# Designing a nanobody against PaaI

The target is the bacterial hydroxyphenylacetyl-CoA thioesterase PaaI.

Target sequence: MYEHDPASCGAGMVLESAGIGRARLSMQVRADMMNGHGTCHGGFVFMLADSAFQFACNSRNELTVAAADAIEFVRPGHTGDVLTAEAVERSLAGRSGVYDIAVTNQAGDIVALFRGKSRRIRGTVVPEAPETPEAESSR

Starting nanobody, numbered sequentially along the chain: QVQLQESGGGLVQPGGSLRLSCAASGSTSSVFKYGWYRQAPGKQRELVAAIYDDGDTSYADSVKGRFTISRDNAKNTVYLQMNSLKPEDTAVYYCTAFILYEFKHYWGQGTQVTVSS

This is the structural model for those sequences.
Amino acid sequence: MYEHDPASCGAGMVLESAGIGRARLSMQVRADMMNGHGTCHGGFVFMLADSAFQFACNSRNELTVAAADAIEFVRPGHTGDVLTAEAVERSLAGRSGVYDIAVTNQAGDIVALFRGKSRRIRGTVVPEAPETPEAESSR
Amino acid sequence: QVQLQESGGGLVQPGGSLRLSCAASGSTSSVFKYGWYRQAPGKQRELVAAIYDDGDTSYADSVKGRFTISRDNAKNTVYLQMNSLKPEDTAVYYCTAFILYEFKHYWGQGTQVTVSS
């Protein structure tokens, strides 16, 4: 699945594996990702887990968004760590899905636990909207 | 609950081979991934290889092409075939099992691998 994701690209995230209802992403923790305490900012840890969740819940090529996310930070990340987020689908019921994501470091220590609740928007192909009356510059 | 027991460690010359085994028992159908980690004295523990419930594998760059992780579902056993061993592969090797929905790693006791002439 091709997707444009500037935030994930900017953080240096690498998609390691993807499948139906599952994804694995990695990110090396850089010095510029530190919080005021000198550990990896929780926002970067959250973004990694959320990116894995997004790949997993959109794996069926049906437009799906996060309805709720919850994270538990278990252990700090440090500069030079390689964090891996592994997402797996736990359930689907109608338009709602539940996904579990574990974030681990290179030593196998759990850094964060994440649960994503997804919602499929529009149960069918999203209709193509006509272009606005003011056409975009590049054609 | 998962219990893990490693075997197959030992002393080997550079360039040699070893096969590590990890026998798993308990709630093994719930395991999301099995892994091998290693820790040399004074070093941080590091991932060596992992095998997932869908058959996907991953390897540390330092062992790619030399090590192969596999499993025998009938025996509930995970293997690490280690070829072309180098002195820097000397470490205690740990088998792990991760049950994602419990957010829990289970660890074996470790088996020593020593590569020296």

Nothing here is measured: every structure and outcome is a computed prediction.

## Round 1

Does changing the binder's lysine 33 to isoleucine and lysine 104 to leucine strengthen predicted binding?

No, it is predicted to be far weaker, with no reliable pose. In the starting design, which remains the template, Lys33 forms a salt bridge with target Glu86, while Lys104 has no steady contact. Isoleucine cannot pair charges, a plausible cause of the loss.

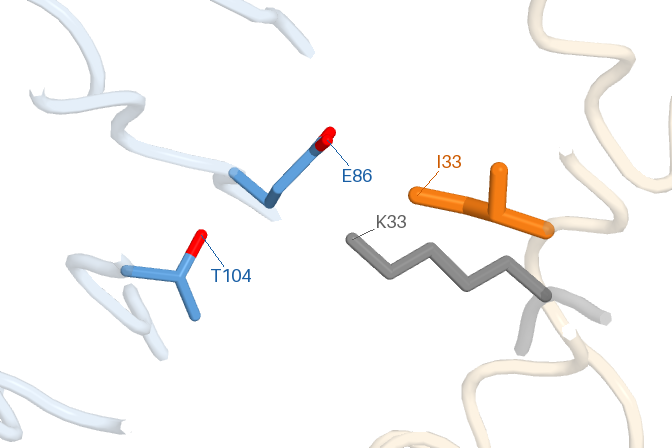
Lysine 33 to isoleucine near target Glu86 and Thr104, with the old side chain gray, the new one orange and target residues blue. The close-ups each come from a single predicted structure, whose polar contacts are dashed; the text goes by what most predictions agree on, which may be fewer bonds.

## Round 2

Is the variant with serine 58 to aspartate and tyrosine 101 to asparagine better, worse or tied?

Much worse, by prediction, and its placement is uncertain. The template's Ser58 only grazes target Arg24, while Tyr101 in CDR3 rests against target Arg90. Asparagine lacks a ring to lay along that arginine, though either substitution could be responsible.

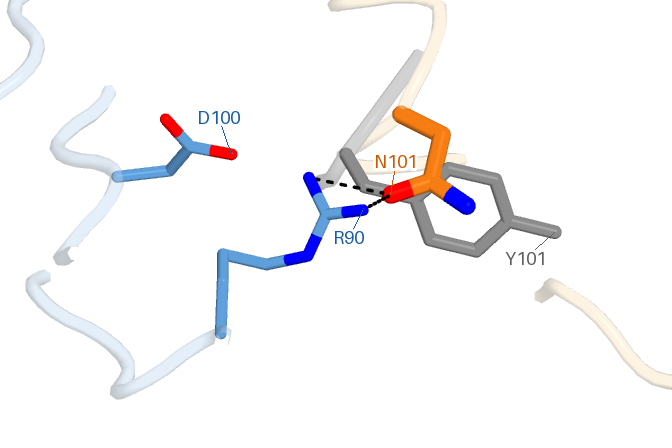
Tyrosine 101 to asparagine beside target Arg90 and Asp100.

## Round 3

What do isoleucine 99 to phenylalanine and tyrosine 101 to phenylalanine do to the modelled interaction?

They tighten it greatly, and this variant becomes the template. Phe101 keeps target Arg90 and adds Val88 and Asp100, perhaps because the ring settles closer without its hydroxyl. Binder Leu100 trades target Ala102 for Glu86. Position 99 has no steady contact before or after, but could help by shaping the loop.

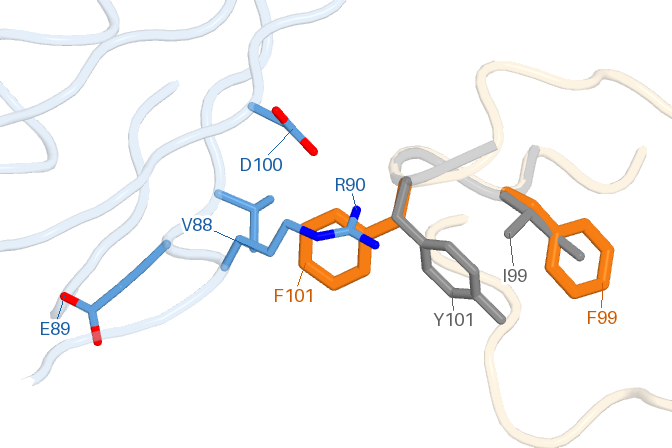
Tyrosine 101 to phenylalanine and isoleucine 99 to phenylalanine, with target Val88, Glu89, Arg90 and Asp100.

## Round 4

Do serine 58 to aspartate and leucine 100 to arginine give a stronger predicted binder?

No, a far weaker one, without a dependable pose. The template's Leu100 lies against target Glu86, Val88 and Asp100. Despite those acids, a long, charged arginine may fit poorly beside the valine. Asp58, also present in round 2, is another suspect.

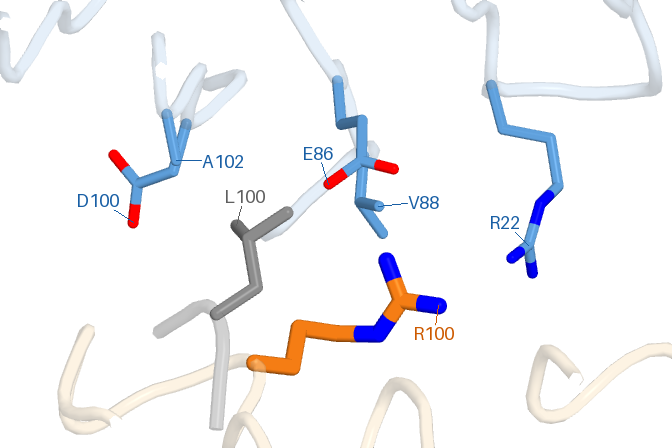
Leucine 100 to arginine, laid onto the template's pose, near target Glu86, Val88 and Asp100.

## Round 5

Better, worse or a tie: how does leucine 100 to asparagine with histidine 105 to glutamine fare?

The prediction is much worse. Gln105 preserves histidine's hydrogen bond to the backbone of target Gly108, but Asn100 retains only Val88. Binder Phe101 loses target Val88 and Asp100, and framework Leu47 loses its backbone bond with target Gln106. A small polar residue at 100 seems to support its neighbour poorly.

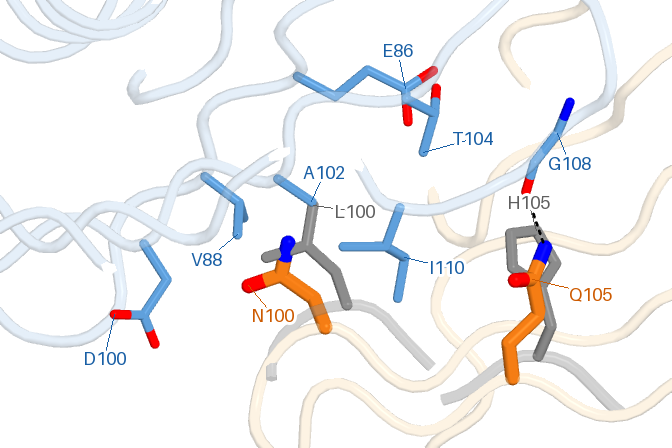
Leucine 100 to asparagine and histidine 105 to glutamine, with target Glu86, Val88, Asp100 and Gly108.

## Round 6

How do phenylalanine 32 to glutamate and aspartate 53 to glutamine affect the computed interaction?

They loosen it sharply, leaving the pose in doubt. In the template, Phe32 of CDR1 covers target Glu86 and Val88, and Asp53 of CDR2 pairs with target Arg22. Glutamate would bring like charges together, and neutral glutamine cannot keep the salt bridge.

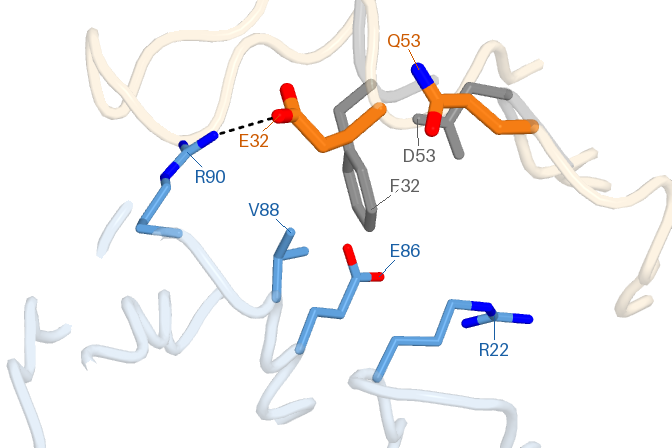
Phenylalanine 32 to glutamate and aspartate 53 to glutamine, near target Arg22, Glu86 and Val88.

## Round 7

Is the variant with serine 58 to alanine and leucine 100 to methionine expected to bind more strongly?

No, it is predicted to bind about as well, so the template stays. Ala58 brushes target Arg24 as serine does. Flexible, nonpolar Met100 keeps leucine's partners and adds target Ala102, but binder Phe101 loses Val88 and Asp100. The gain and losses may cancel.

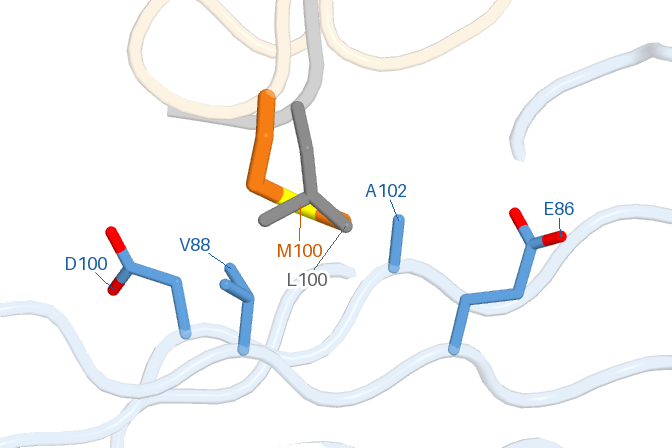
Leucine 100 to methionine among target Glu86, Val88, Asp100 and Ala102.

## Round 8

Does threonine 57 to arginine with phenylalanine 101 to tryptophan come out better, worse or level?

Far worse in the model. Arg57 gives up threonine's faint contact with target Arg24, possibly through charge repulsion. Trp101 keeps target Arg90 but loses Val88 and Asp100, suggesting the larger ring cannot sit where phenylalanine does.

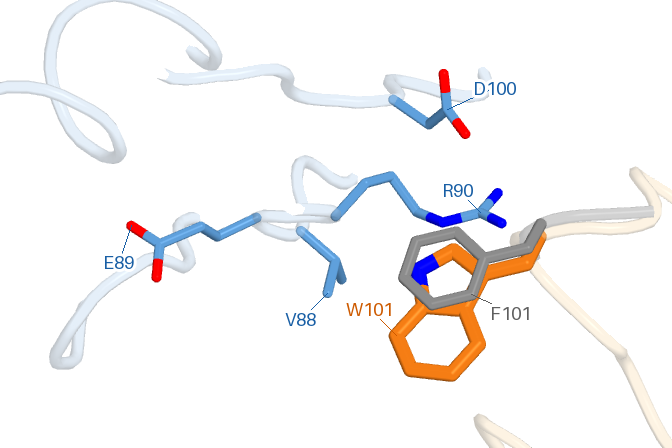
Phenylalanine 101 to tryptophan beside target Val88, Arg90 and Asp100.

## Round 9

What happens to the predicted interaction with lysine 33 to histidine and phenylalanine 98 to leucine?

It loosens greatly, and no trustworthy pose emerges. Histidine is shorter than lysine and mostly neutral, a poor partner for target Glu86. Leucine offers less surface than the Phe98 ring, which contacts target Ala102 and Ile110 in the template. Either loss could matter.

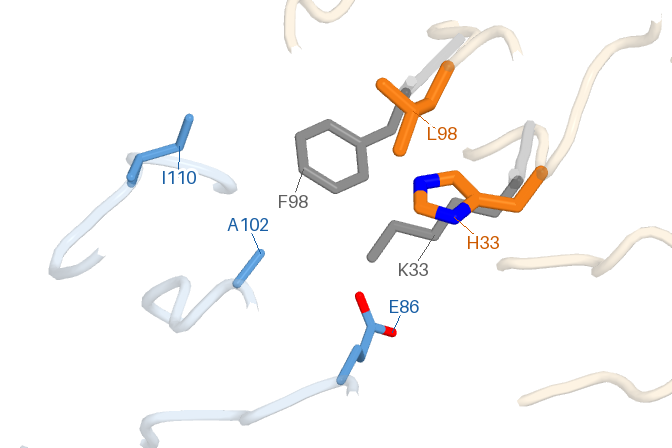
Phenylalanine 98 to leucine and lysine 33 to histidine, laid onto the template's pose, with target Glu86, Ala102 and Ile110.

## Round 10

Do tyrosine 52 to serine and aspartate 56 to asparagine strengthen modelled binding?

No, it is far weaker in the model, and the pose is unresolved. The template's Tyr52 lies against target Arg24 and Glu86, hydrogen bonding to the latter. Its Asp56 bonds to target Ser17 and forms a salt bridge with Arg24. Losing both ring and charge probably undermines CDR2's hold.

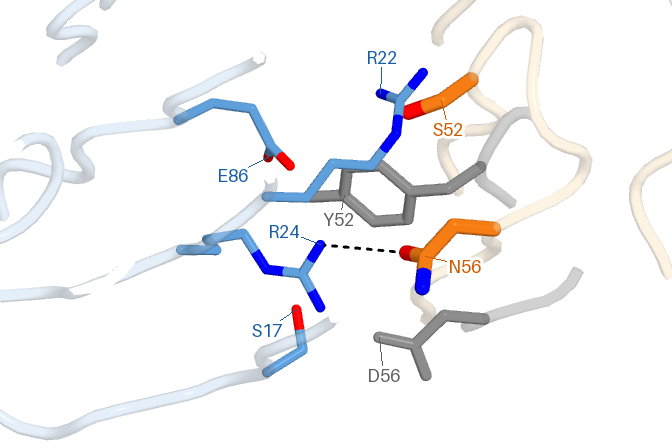
Tyrosine 52 to serine and aspartate 56 to asparagine, near target Ser17, Arg24 and Glu86.

## Round 11

Would you call threonine 28 to isoleucine with phenylalanine 101 to tyrosine better, worse or a tie?

Much worse, as predicted, with no clear placement. Binder Thr28 has no steady contact, so suspicion falls on the hydroxyl restored to the ring that sits on target Val88, Arg90 and Asp100. That fits round 3, although an indirect effect of Ile28 remains possible.

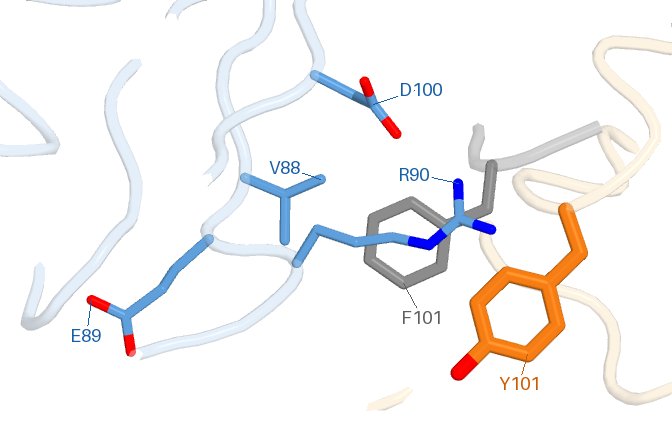
Phenylalanine 101 to tyrosine beside target Val88, Arg90 and Asp100.

## Round 12

What do leucine 100 to isoleucine and histidine 105 to glutamine do to the computed interaction?

They tighten it, and this variant becomes the template. Ile100 keeps target Val88 and Asp100 but releases Glu86, while Gln105 still bonds to the Gly108 backbone. Binder Phe101 gains contact with target Glu89 and a backbone hydrogen bond to Arg90.

Round 5 differs only at position 100, so isoleucine clearly outperforms asparagine there. Its branched, nonpolar shape may help seat Phe101, though Gln105 could share in the gain over the previous template.

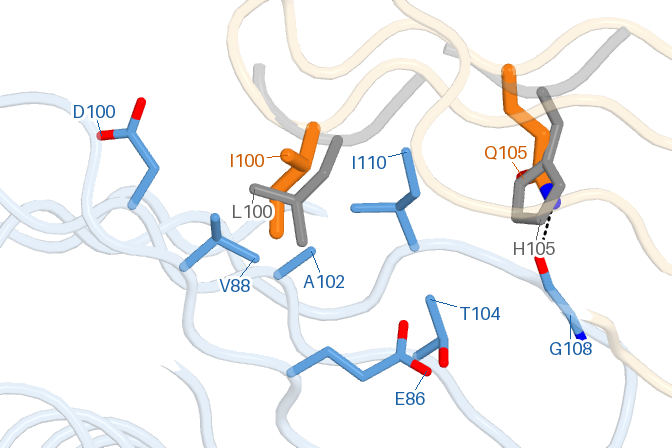
Leucine 100 to isoleucine and histidine 105 to glutamine, with target Glu86, Val88, Asp100 and Gly108.

## Round 13

Is a stronger binder predicted from phenylalanine 32 to serine and phenylalanine 101 to asparagine?

No, a much weaker one, whose pose is unreliable. The template's Phe32 rests on target Glu86, and Phe101 spans target Val88, Glu89, Arg90 and Asp100. Small polar side chains probably cannot replace those broad surfaces.

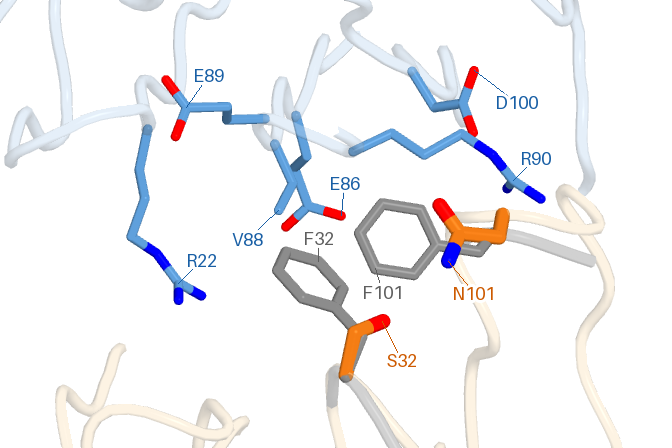
Phenylalanine 101 to asparagine and phenylalanine 32 to serine, laid onto the template's pose, near target Glu86, Val88 and Arg90.

## Round 14

Is aspartate 53 to glutamine with phenylalanine 103 to isoleucine better, worse or tied?

Far worse by prediction, with no convincing pose. Gln53 removes the charge that pairs with target Arg22. The template's Phe103 covers target Asp100, Ile101, Ala102 and Leu113, a patch that may be too wide for isoleucine. The two effects cannot be separated.

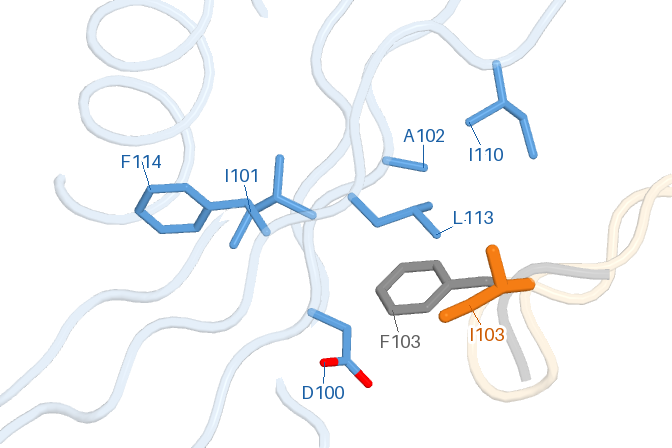
Phenylalanine 103 to isoleucine near target Asp100, Ile101, Ala102 and Leu113.

## Round 15

How do phenylalanine 101 to leucine and phenylalanine 103 to valine change the modelled interaction?

They loosen it greatly. Leu101 retains only its contact with target Arg90, without the backbone bond, and Val103 reaches only target Leu113. Nonpolar character alone seems insufficient: these strands appear to favor flat rings.

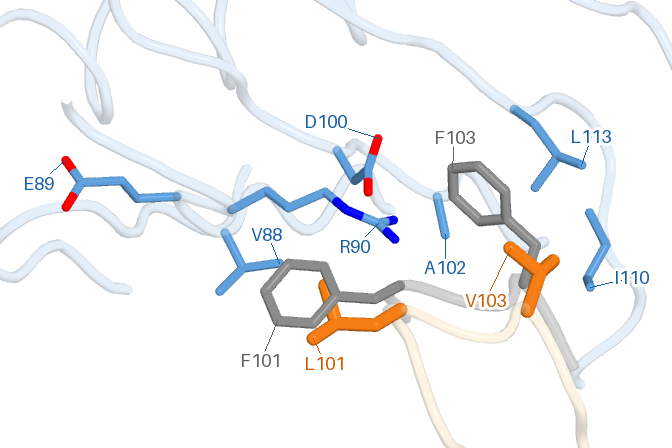
Phenylalanine 101 to leucine and phenylalanine 103 to valine, with target Val88, Arg90, Asp100 and Leu113.

## Round 16

Do aspartate 56 to tryptophan and phenylalanine 101 to tyrosine make a stronger predicted binder?

No, a far weaker one. Trp56 lies against target Glu16, Ser17 and Arg24 but forfeits aspartate's hydrogen bond and salt bridge. Tyr101 bonds to the backbone of target Glu89 yet loses Asp100. Elsewhere, binder Trp107 gains target Gly108, while binder Gln44 and Phe103 lose target Ala107 and Ala102, respectively. The new contacts evidently do not compensate.

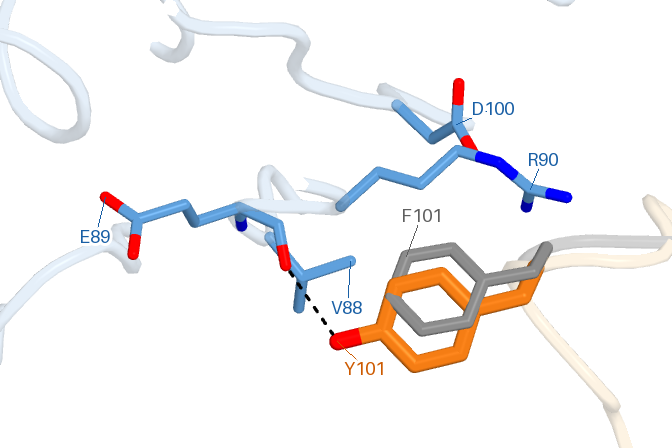
Phenylalanine 101 to tyrosine beside target Val88, Glu89, Arg90 and Asp100.

## The best design

The round 12 template is best overall, carrying Phe99, Ile100, Phe101 and Gln105. It is predicted to bind far better than the starting nanobody, with a confidently modelled interface.

Final sequence: QVQLQESGGGLVQPGGSLRLSCAASGSTSSVFKYGWYRQAPGKQRELVAAIYDDGDTSYADSVKGRFTISRDNAKNTVYLQMNSLKPEDTAVYYCTAFFIFEFKQYWGQGTQVTVSS

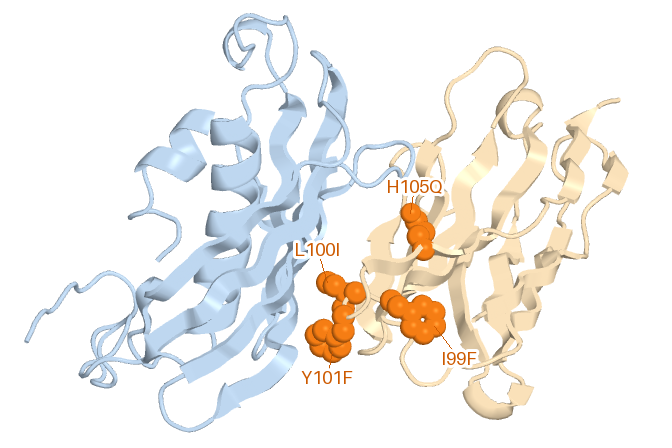
The final complex, with the target pale blue, the binder pale orange and side chains that differ from the start as orange spheres.

## What this target wants

The predictions favor a nonpolar CDR3 laid across the target's strands. Phenylalanines at binder 98, 101 and 103 cover Val88, Arg90, Asp100, Ala102 and Leu113. Binder 100 suits isoleucine, with leucine and methionine also workable.

Alongside, they favor matched charges: binder Lys33 for target Glu86, Asp53 and Asp54 for Arg22, and Asp56 for Arg24. Binder Phe32 and Tyr52 add rings against Glu86. The target's Gln106 to Asp109 loop is held by framework Tyr37, Gln44, Arg45 and Leu47, plus a hydrogen bond donor at binder 105.

The predictions disfavor removing those charges, shrinking the rings, placing polar or charged residues at binder 100, and using tyrosine or tryptophan at 101. Because substitutions come in pairs, most of these single-position preferences remain inferences.